# Reading a Minibinder's Interface with Thioredoxin

The target is thioredoxin from Flavobacteriaceae.

Target sequence: MFYSKYLAFLLFCFLLSAQSIPSLNYTEIKPLLNQKGDKIYVVNFWATWCAPCIKELPYFESLNQRKDVEVLLVSLDFPKHKQSRLLPFVDKNKLQSKIVHLDDKDENYWINDIDPNWSGALPATLIFTKKQRGFYEQSFTASKLDKILKLFKP

Starting minibinder: EKVKLSFNNYRDLKRYMRELAEAVKGADEGRKLELIAYAFSQFREAGFDDEAFILALKQFDLDELVPYVEELRRALGR

Predicted starting complex, target first:
Amino acid sequence: MFYSKYLAFLLFCFLLSAQSIPSLNYTEIKPLLNQKGDKIYVVNFWATWCAPCIKELPYFESLNQRKDVEVLLVSLDFPKHKQSRLLPFVDKNKLQSKIVHLDDKDENYWINDIDPNWSGALPATLIFTKKQRGFYEQSFTASKLDKILKLFKP
Amino acid sequence: EKVKLSFNNYRDLKRYMRELAEAVKGADEGRKLELIAYAFSQFREAGFDDEAFILALKQFDLDELVPYVEELRRALGR
Repeated sequence: MFYSKYLAFLLFCFLLSAQSIPSLNYTEIKPLLNQKGDKIYVVNFWATWCAPCIKELPYFESLNQRKDVEVLLVSLDFPKHKQSRLLPFVDKNKLQSKIVHLDDKDENYWINDIDPNWSGALPATLIFTKKQRGFYEQSFTASKLDKILKLFKP
Repeated sequence: EKVKLSFNNYRDLKRYMRELAEAVKGADEGRKLELIAYAFSQFREAGFDDEAFILALKQFDLDELVPYVEELRRALGR
């Protein structure tokens, strides 16, 4: 007779691993863009098919060393690319940041709701604290990202 | 869209793919080849690898065009 609680534990661990990157609609993502903690929140919009996005990912990953910064990577990979591209990419590159997959068909609404001046171009980065907010439709170098972060106070 | 087909722009990419899907409806073999050859060249110019382009086609229910992409890859030596 097999131990059913060990089987349930293994299934639970498998499900958590399979759901390590949740697919969320915009209603579910929006609270993550309005957090109220004593941190500098850095939200990067990217996709595996976006070469300049991938080139800058190490700069965002390095921010995980800072206790006053919280990084969220929001993937705009197509839903059919999640299993074949997004998950393998995140695993192969050992990304440490929190990652969510935005799956919402109303991109004209959520692009404008995130920032009315956003054209929808990638990469794009939202940086905010309780008192400050900046939206950056641009690529970063490590130096430029660091310089911009110095404008923000948790 | 007019001339600003930036495939790093998420809104433009989705609009282009929807327009491609519409244009393929009822198109004959020659027209399909013209449409896919142009789309393929635009995606390569934008820095997409061929697999990413094939997966984008599948995302928009354009699986029928995948064989044409395979032919184009062979003809271009890549």

All structures and binding changes here come from a computer model's assessment of predicted interfaces, not from measurement.

## Variant 1: L55->V

In the binder's third helix, L55 rests against target H81 and R85, and its backbone hydrogen-bonds to H81. What does L55->V do?

Prediction: The variant is a far poorer predicted binder than the starting design, which remains the incumbent. No reliable bound structure emerges. Valine is shorter and less suited to helices, so it may fail to reach these neighbors.

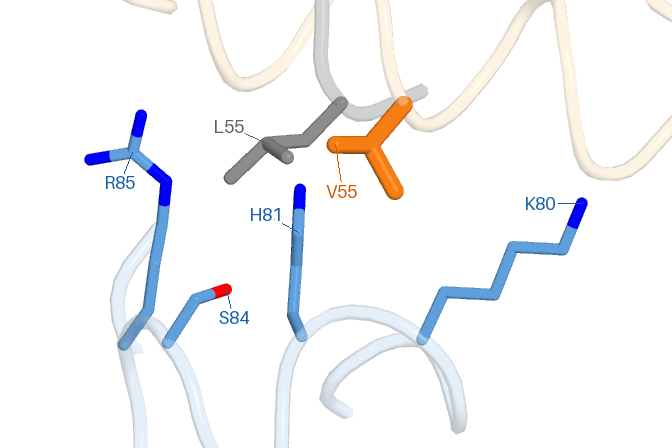
L55->V near target K80, H81 and R85, with the old side chain gray, the new one orange and target residues blue. Dashes in these pictures mark polar contacts in a single prediction; only those that persist from model to model count as bonds in the text.

## Variant 2: R11->V/L55->Q

Binder R11, in the first helix, hydrogen-bonds to target N108 and N112 and touches I111, while binder L55 meets target H81 and R85. How does R11->V/L55->Q fare?

Prediction: Predicted binding is greatly reduced, and the binder cannot be placed with confidence. Valine cannot make arginine's side-chain hydrogen bonds, and glutamine makes a packing position polar. Either could be responsible.

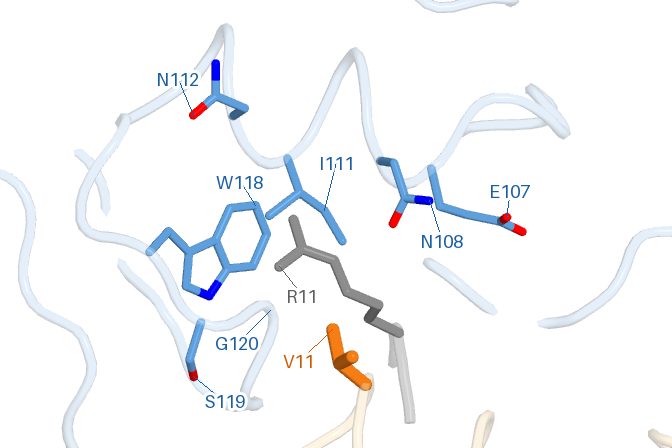
R11->V beside target N108, I111 and N112.

## Variant 3: K14->R

K14, in the binder's first helix, lies against target F78 and E107 and forms a salt bridge with the latter. What follows from K14->R?

Prediction: This is a better predicted binder and becomes the incumbent. R14 keeps the packing and salt bridge with target E107 but leaves F78. Binder R11 gains packing against target N108, while binder Y10 and L55 lose theirs against target F78 and R85, respectively. Arginine's broad charged group may pair with the glutamate more favorably.

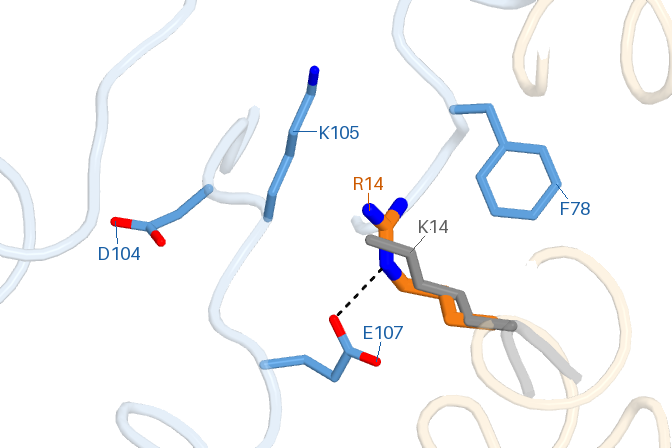
K14->R with target F78, K105 and E107.

## Variant 4: K58->E

Binder K58, in the third helix, only grazes target K80. What happens when K58->E reverses its charge?

Prediction: Predicted binding is reduced. E58 hydrogen-bonds to target H81 and, through its backbone, to K80, and binder L55 regains target R85. However, binder R11 and A52 lose hydrogen bonds to target S119 and H81, respectively, and binder Q59 leaves target P79. These losses may outweigh the gains in this sequence.

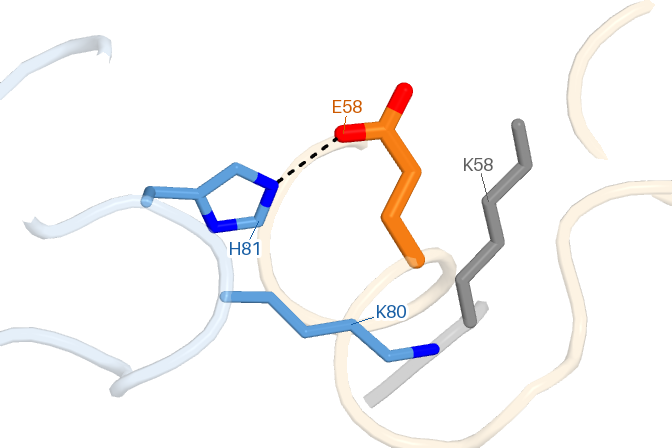
K58->E next to target K80 and H81.

## Variant 5: R11->Y/L13->N

In the incumbent, R11 touches target I111 and hydrogen-bonds to N108, N112 and the backbones of W118 and S119. Its helix neighbor L13 sits against target W49 and F78. What is the effect of R11->Y/L13->N?

Prediction: The result is a much poorer predicted binder, with no dependable placement on the target. Polar asparagine probably suits the two aromatic rings badly, and tyrosine may not reproduce arginine's hydrogen bonds. The two effects cannot be separated.

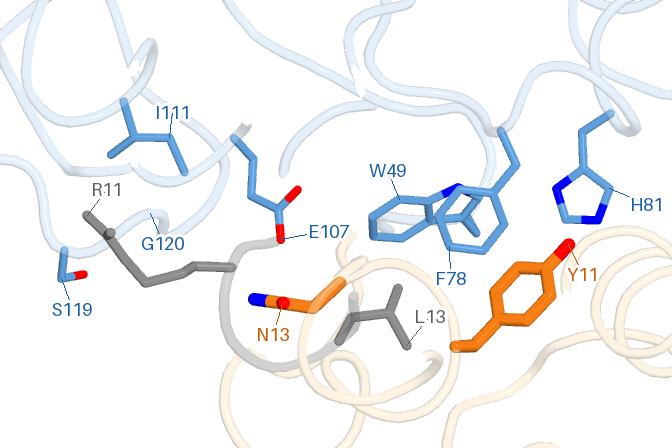
R11->Y/L13->N overlaid on the incumbent's pose, with target W49, F78, I111 and S119.

## Variant 6: Y10->H

Y10, in the binder's first helix, nestles among target W49, L76, E107 and W110 and shares a backbone hydrogen bond with G120. How does Y10->H compare?

Prediction: Predicted binding is sharply reduced, and the model finds no convincing complex. Histidine's smaller, more polar ring likely fills this largely hydrophobic pocket less well.

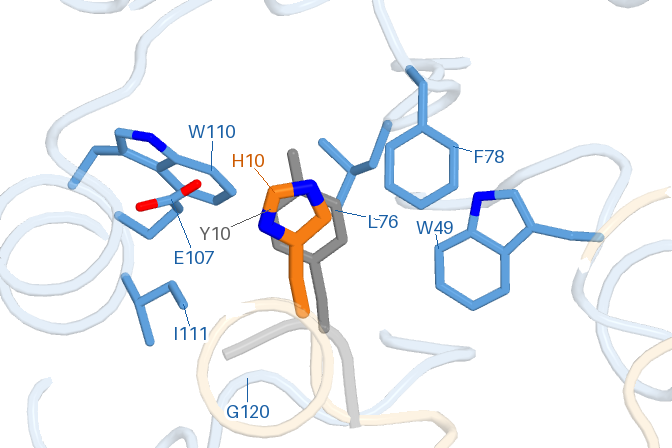
Y10->H among target W49, L76, E107 and W110.

## Variant 7: F7->A/L13->I

F7, in the loop before the binder's first helix, just brushes target W49, while binder L13 contacts target W49 and F78. What does F7->A/L13->I bring?

Prediction: Predicted binding is greatly improved, and both substitutions join R14 in the incumbent. A7 makes no persistent target contact, and I13 keeps both aromatic partners. Binder N8 now reaches target C50, and binder Y10 and R14 regain target F78. Removing a bulky ring, reshaping position 13, or both may let this segment settle more closely.

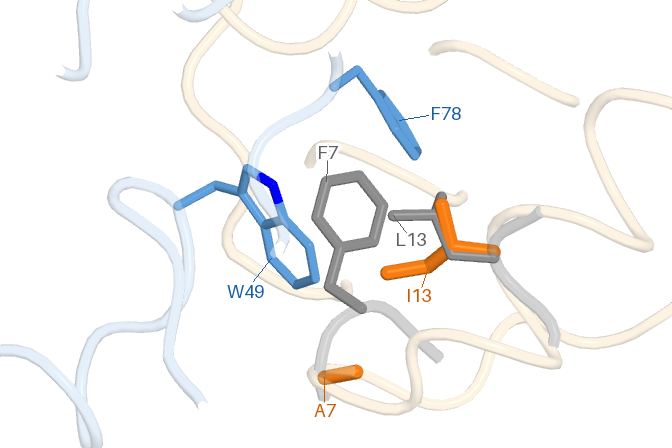
F7->A/L13->I with target W49 and F78.

## Variant 8: N8->V/N9->V

In the same binder loop, N8 touches target C50, P52 and L122, pairing backbones with L122. Binder N9 lies against target G120 and A121 and hydrogen-bonds to the side chain and backbone of S119. What comes of N8->V/N9->V?

Prediction: The pair makes a far poorer predicted binder whose position on the target is uncertain. Valine lacks asparagine's hydrogen-bonding amide, and two adjacent branched residues might also distort the loop.

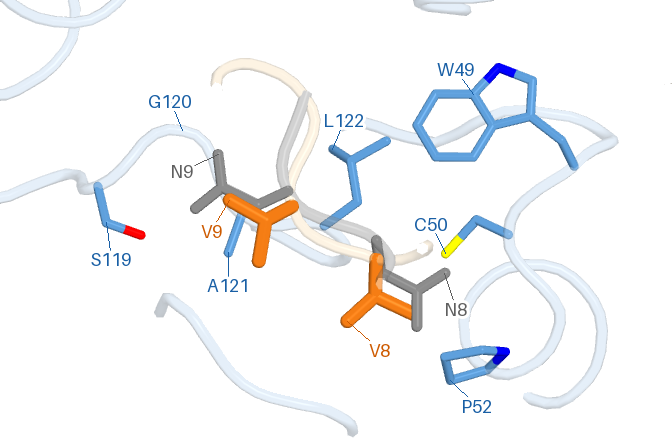
N8->V/N9->V near target C50, P52, S119 and L122.

## Variant 9: N8->I/R11->M/E51->H

Binder N8 meets target C50, P52 and L122, and binder R11 now hydrogen-bonds to target N108 and touches I111. E51, in the binder's third helix, forms a salt bridge with target R85. How does N8->I/R11->M/E51->H perform?

Prediction: Predicted binding is strongly reduced, leaving no trustworthy structure to inspect. Plausibly, histidine gives up the charge pairing, methionine loses the hydrogen bond, or isoleucine crowds the loop.

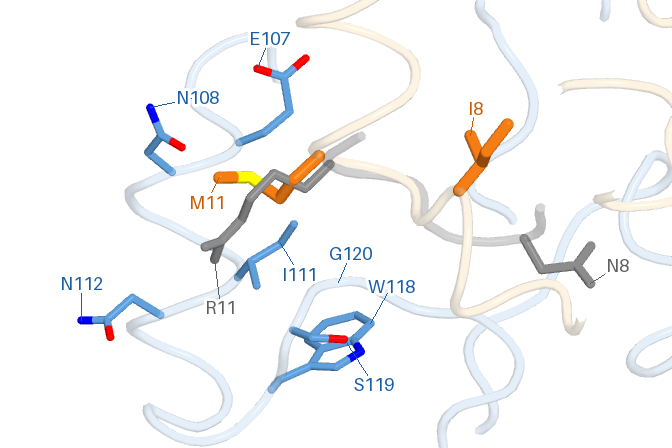
R11->M and N8->I, with target N108, I111 and S119.

## Variant 10: N9->D

Binder N9 hydrogen-bonds to target S119 and lies along G120 and A121. Does N9->D, which keeps nearly the same shape, make a difference?

Prediction: Yes, it gives a much poorer predicted binder with no credible docked arrangement. Aspartate adds a negative charge and cannot donate a side-chain hydrogen bond, which suggests that this target loop calls for a neutral donor.

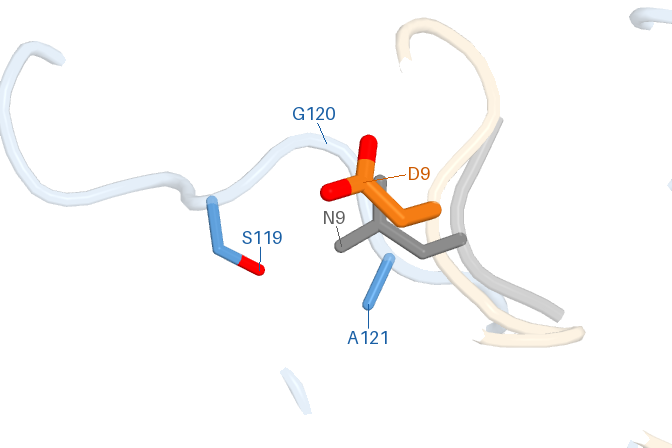
N9->D beside target S119, G120 and A121.

## Variant 11: N9->L/F48->M

Binder N9 engages target S119 through A121, and F48, in a loop before the binder's third helix, leans on target W49. What is expected of N9->L/F48->M?

Prediction: Predicted binding is heavily reduced, and the complex is not reliably modelled. Leucine's side chain cannot hydrogen-bond, which fits the reading of N9->D, though losing the ring at binder position 48 may contribute.

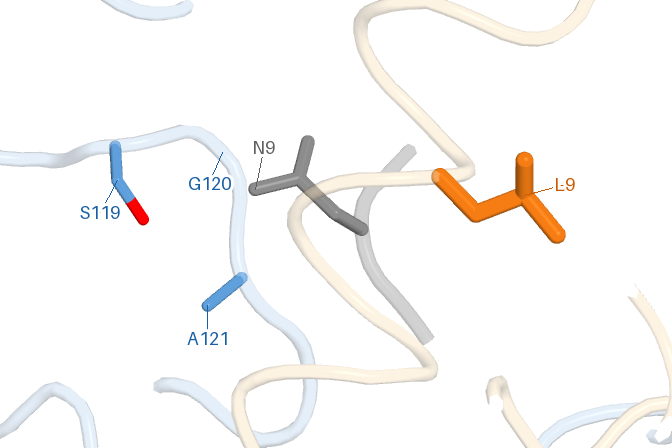
N9->L with target S119, G120 and A121.

## Variant 12: N9->Q/R11->L

Binder N9 hydrogen-bonds to target S119, while binder R11 reaches target N108 and I111. Where does N9->Q/R11->L stand against the incumbent?

Prediction: It is a far poorer predicted binder, without a well-defined bound position. Glutamine keeps the amide but may hold it too far out, and leucine cannot replace arginine's polar interactions. Neither can be blamed alone.

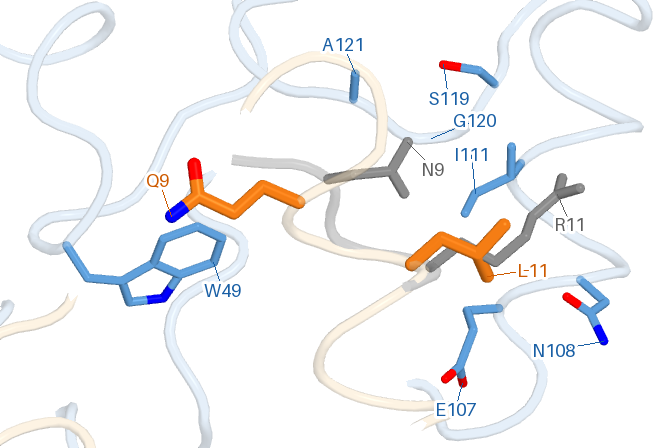
N9->Q/R11->L near target N108, I111 and S119.

## Variant 13: D49->Q/A52->Y

Binder loop residue D49 forms a salt bridge with target R85. A52, in the binder's third helix, also touches R85, and its backbone hydrogen-bonds to target H81. What does D49->Q/A52->Y change?

Prediction: Predicted binding is reduced. Q49 has no lasting target contact, while Y52 lies against target W49 and F78. Binder D61 gains a salt bridge with target K80, but binder I13 and R14 lose target F78. The tyrosine may displace existing packing, and the missing charge at binder position 49 may add to the cost.

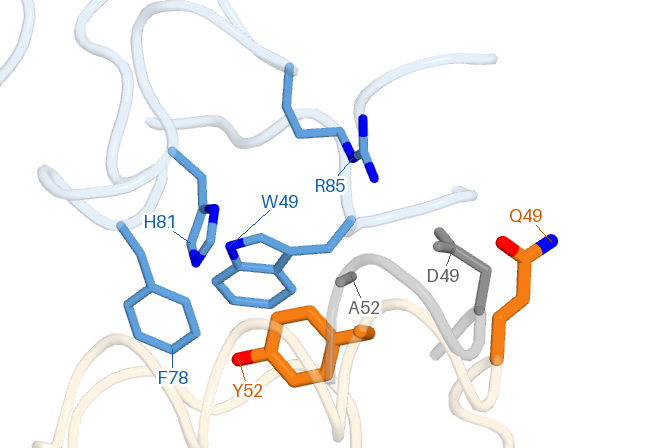
D49->Q/A52->Y with target W49, F78, H81 and R85.

## Variant 14: F60->L

At the end of the binder's third helix, F60 rests on target F78. How does F60->L turn out?

Prediction: The variant is a poorer predicted binder. L60 has no stable target contact. Binder M17 and L55 pick up target F78, and binder A52 meets target W49. Meanwhile, binder Y10 leaves F78, and the salt bridges from binder R14 and D49 to target E107 and R85 disappear. The larger ring probably helps organize the packing around F78.

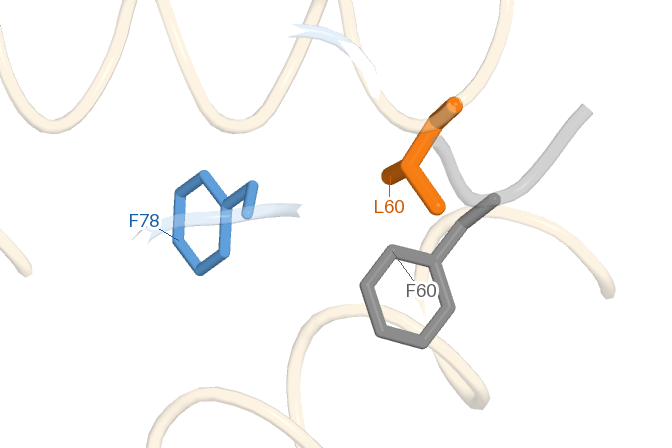
F60->L beside target F78.

## Variant 15: Q59->V

Q59, in the binder's third helix, lies along target F78, P79 and K80 and hydrogen-bonds to the K80 backbone. What results from Q59->V?

Prediction: Predicted binding is greatly reduced. V59 touches only target F78, which binder I13 and F60 both lose. Glutamine's length and amide seem to secure this target loop in a way that short, nonpolar valine cannot.

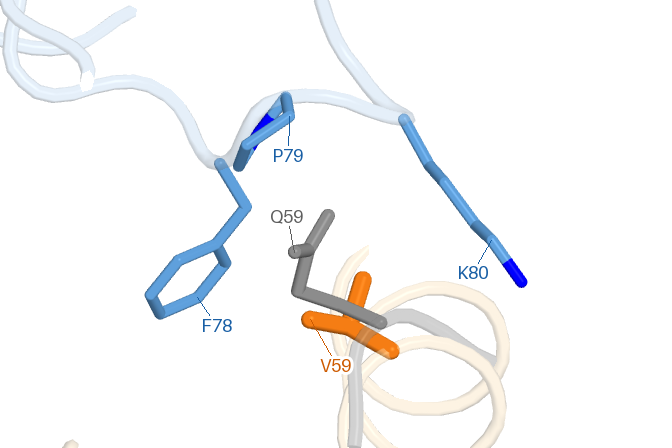
Q59->V against target F78, P79 and K80.

## Variant 16: N8->M/Y10->S/A52->T

Binder N8 contacts target C50, P52 and L122. Binder Y10 fills the pocket around target W49, F78 and W110, and binder A52 meets target H81 and R85. How does N8->M/Y10->S/A52->T fare?

Prediction: This is a much poorer predicted binder, and its placement is unresolved. Serine would leave the tyrosine pocket mostly empty, an explanation consistent with Y10->H, although the other substitutions may also matter.

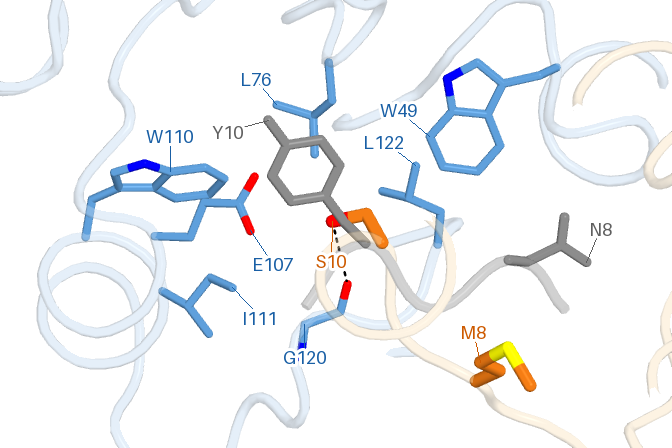
Y10->S and N8->M among target W49, L76, W110 and L122.

## Variant 17: E1->M/S6->G/K58->E

E1 and S6, in the binder's opening loop, make no consistent target contact, and binder K58 only skims target K80. What does E1->M/S6->G/K58->E do?

Prediction: Predicted binding is improved, and all three substitutions enter the incumbent. M1 and G6 still lack steady contacts, while E58 again hydrogen-bonds to target H81 and, through its backbone, to K80. Binder R18 gains a hydrogen bond to the target K105 backbone, and binder L55 gains target W49 and F78. Binder R14, F48 and D49 lose target F78, W49 and R85, respectively.

K58->E alone reduces predicted binding in variant 4, so the difference may lie in the two loop substitutions or the intervening F7->A/L13->I. The contacts do not settle it.

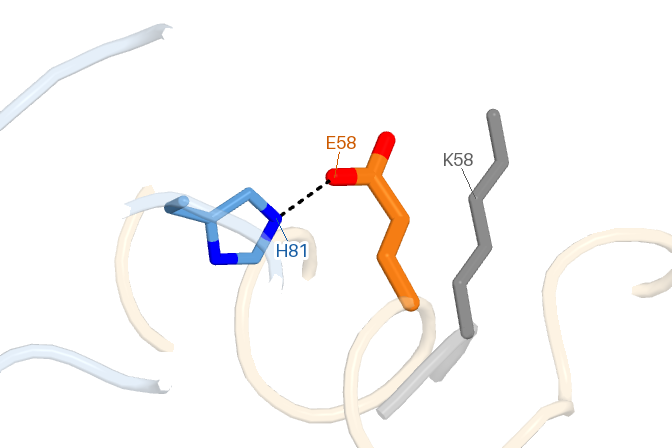
K58->E beside target H81.

## The final design

Variant 17 is the best overall and a far better predicted binder than the start. It carries E1->M/S6->G/F7->A/L13->I/K14->R/K58->E, and its interface is modelled with confidence.

Final sequence: MKVKLGANNYRDIRRYMRELAEAVKGADEGRKLELIAYAFSQFREAGFDDEAFILALEQFDLDELVPYVEELRRALGR

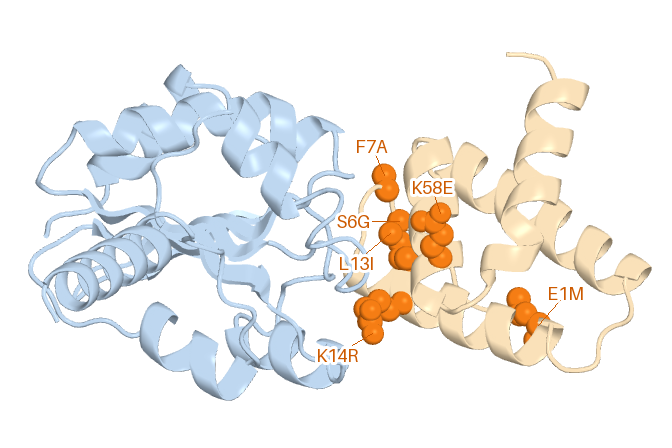
The final complex, with the target pale blue, the binder pale orange and side chains that differ from the start as orange spheres.

## What this target wants from a binder

The predictions favor a binder segment at positions 8 to 10 that pairs with the backbone of target G120 and L122. They prefer asparagine at 9, hydrogen-bonding to target S119, and tyrosine at 10, filling the pocket lined by target W49, L76, F78 and W110. Keeping binder N8 and R11 looks prudent, though they are changed only in combinations.

Around target W49 and F78, the favored binder residues are hydrophobic: isoleucine at 13 (tested together with alanine at 7), leucine at 55 and phenylalanine at 60, although F60 is not among the final contacts. Polar interactions border this patch. Binder R14 and R18 pair with target E107, binder E51 with target R85, and binder D61 with target K80, whose backbone hydrogen-bonds to binder Q59.

The predictions disfavor aspartate at binder position 9, histidine at 10, valine at 55 or 59 and leucine at 60. Combinations with a polar residue at 13 or a bulky one at 52 also fare poorly, and glutamate at 58 is favored only alongside other changes.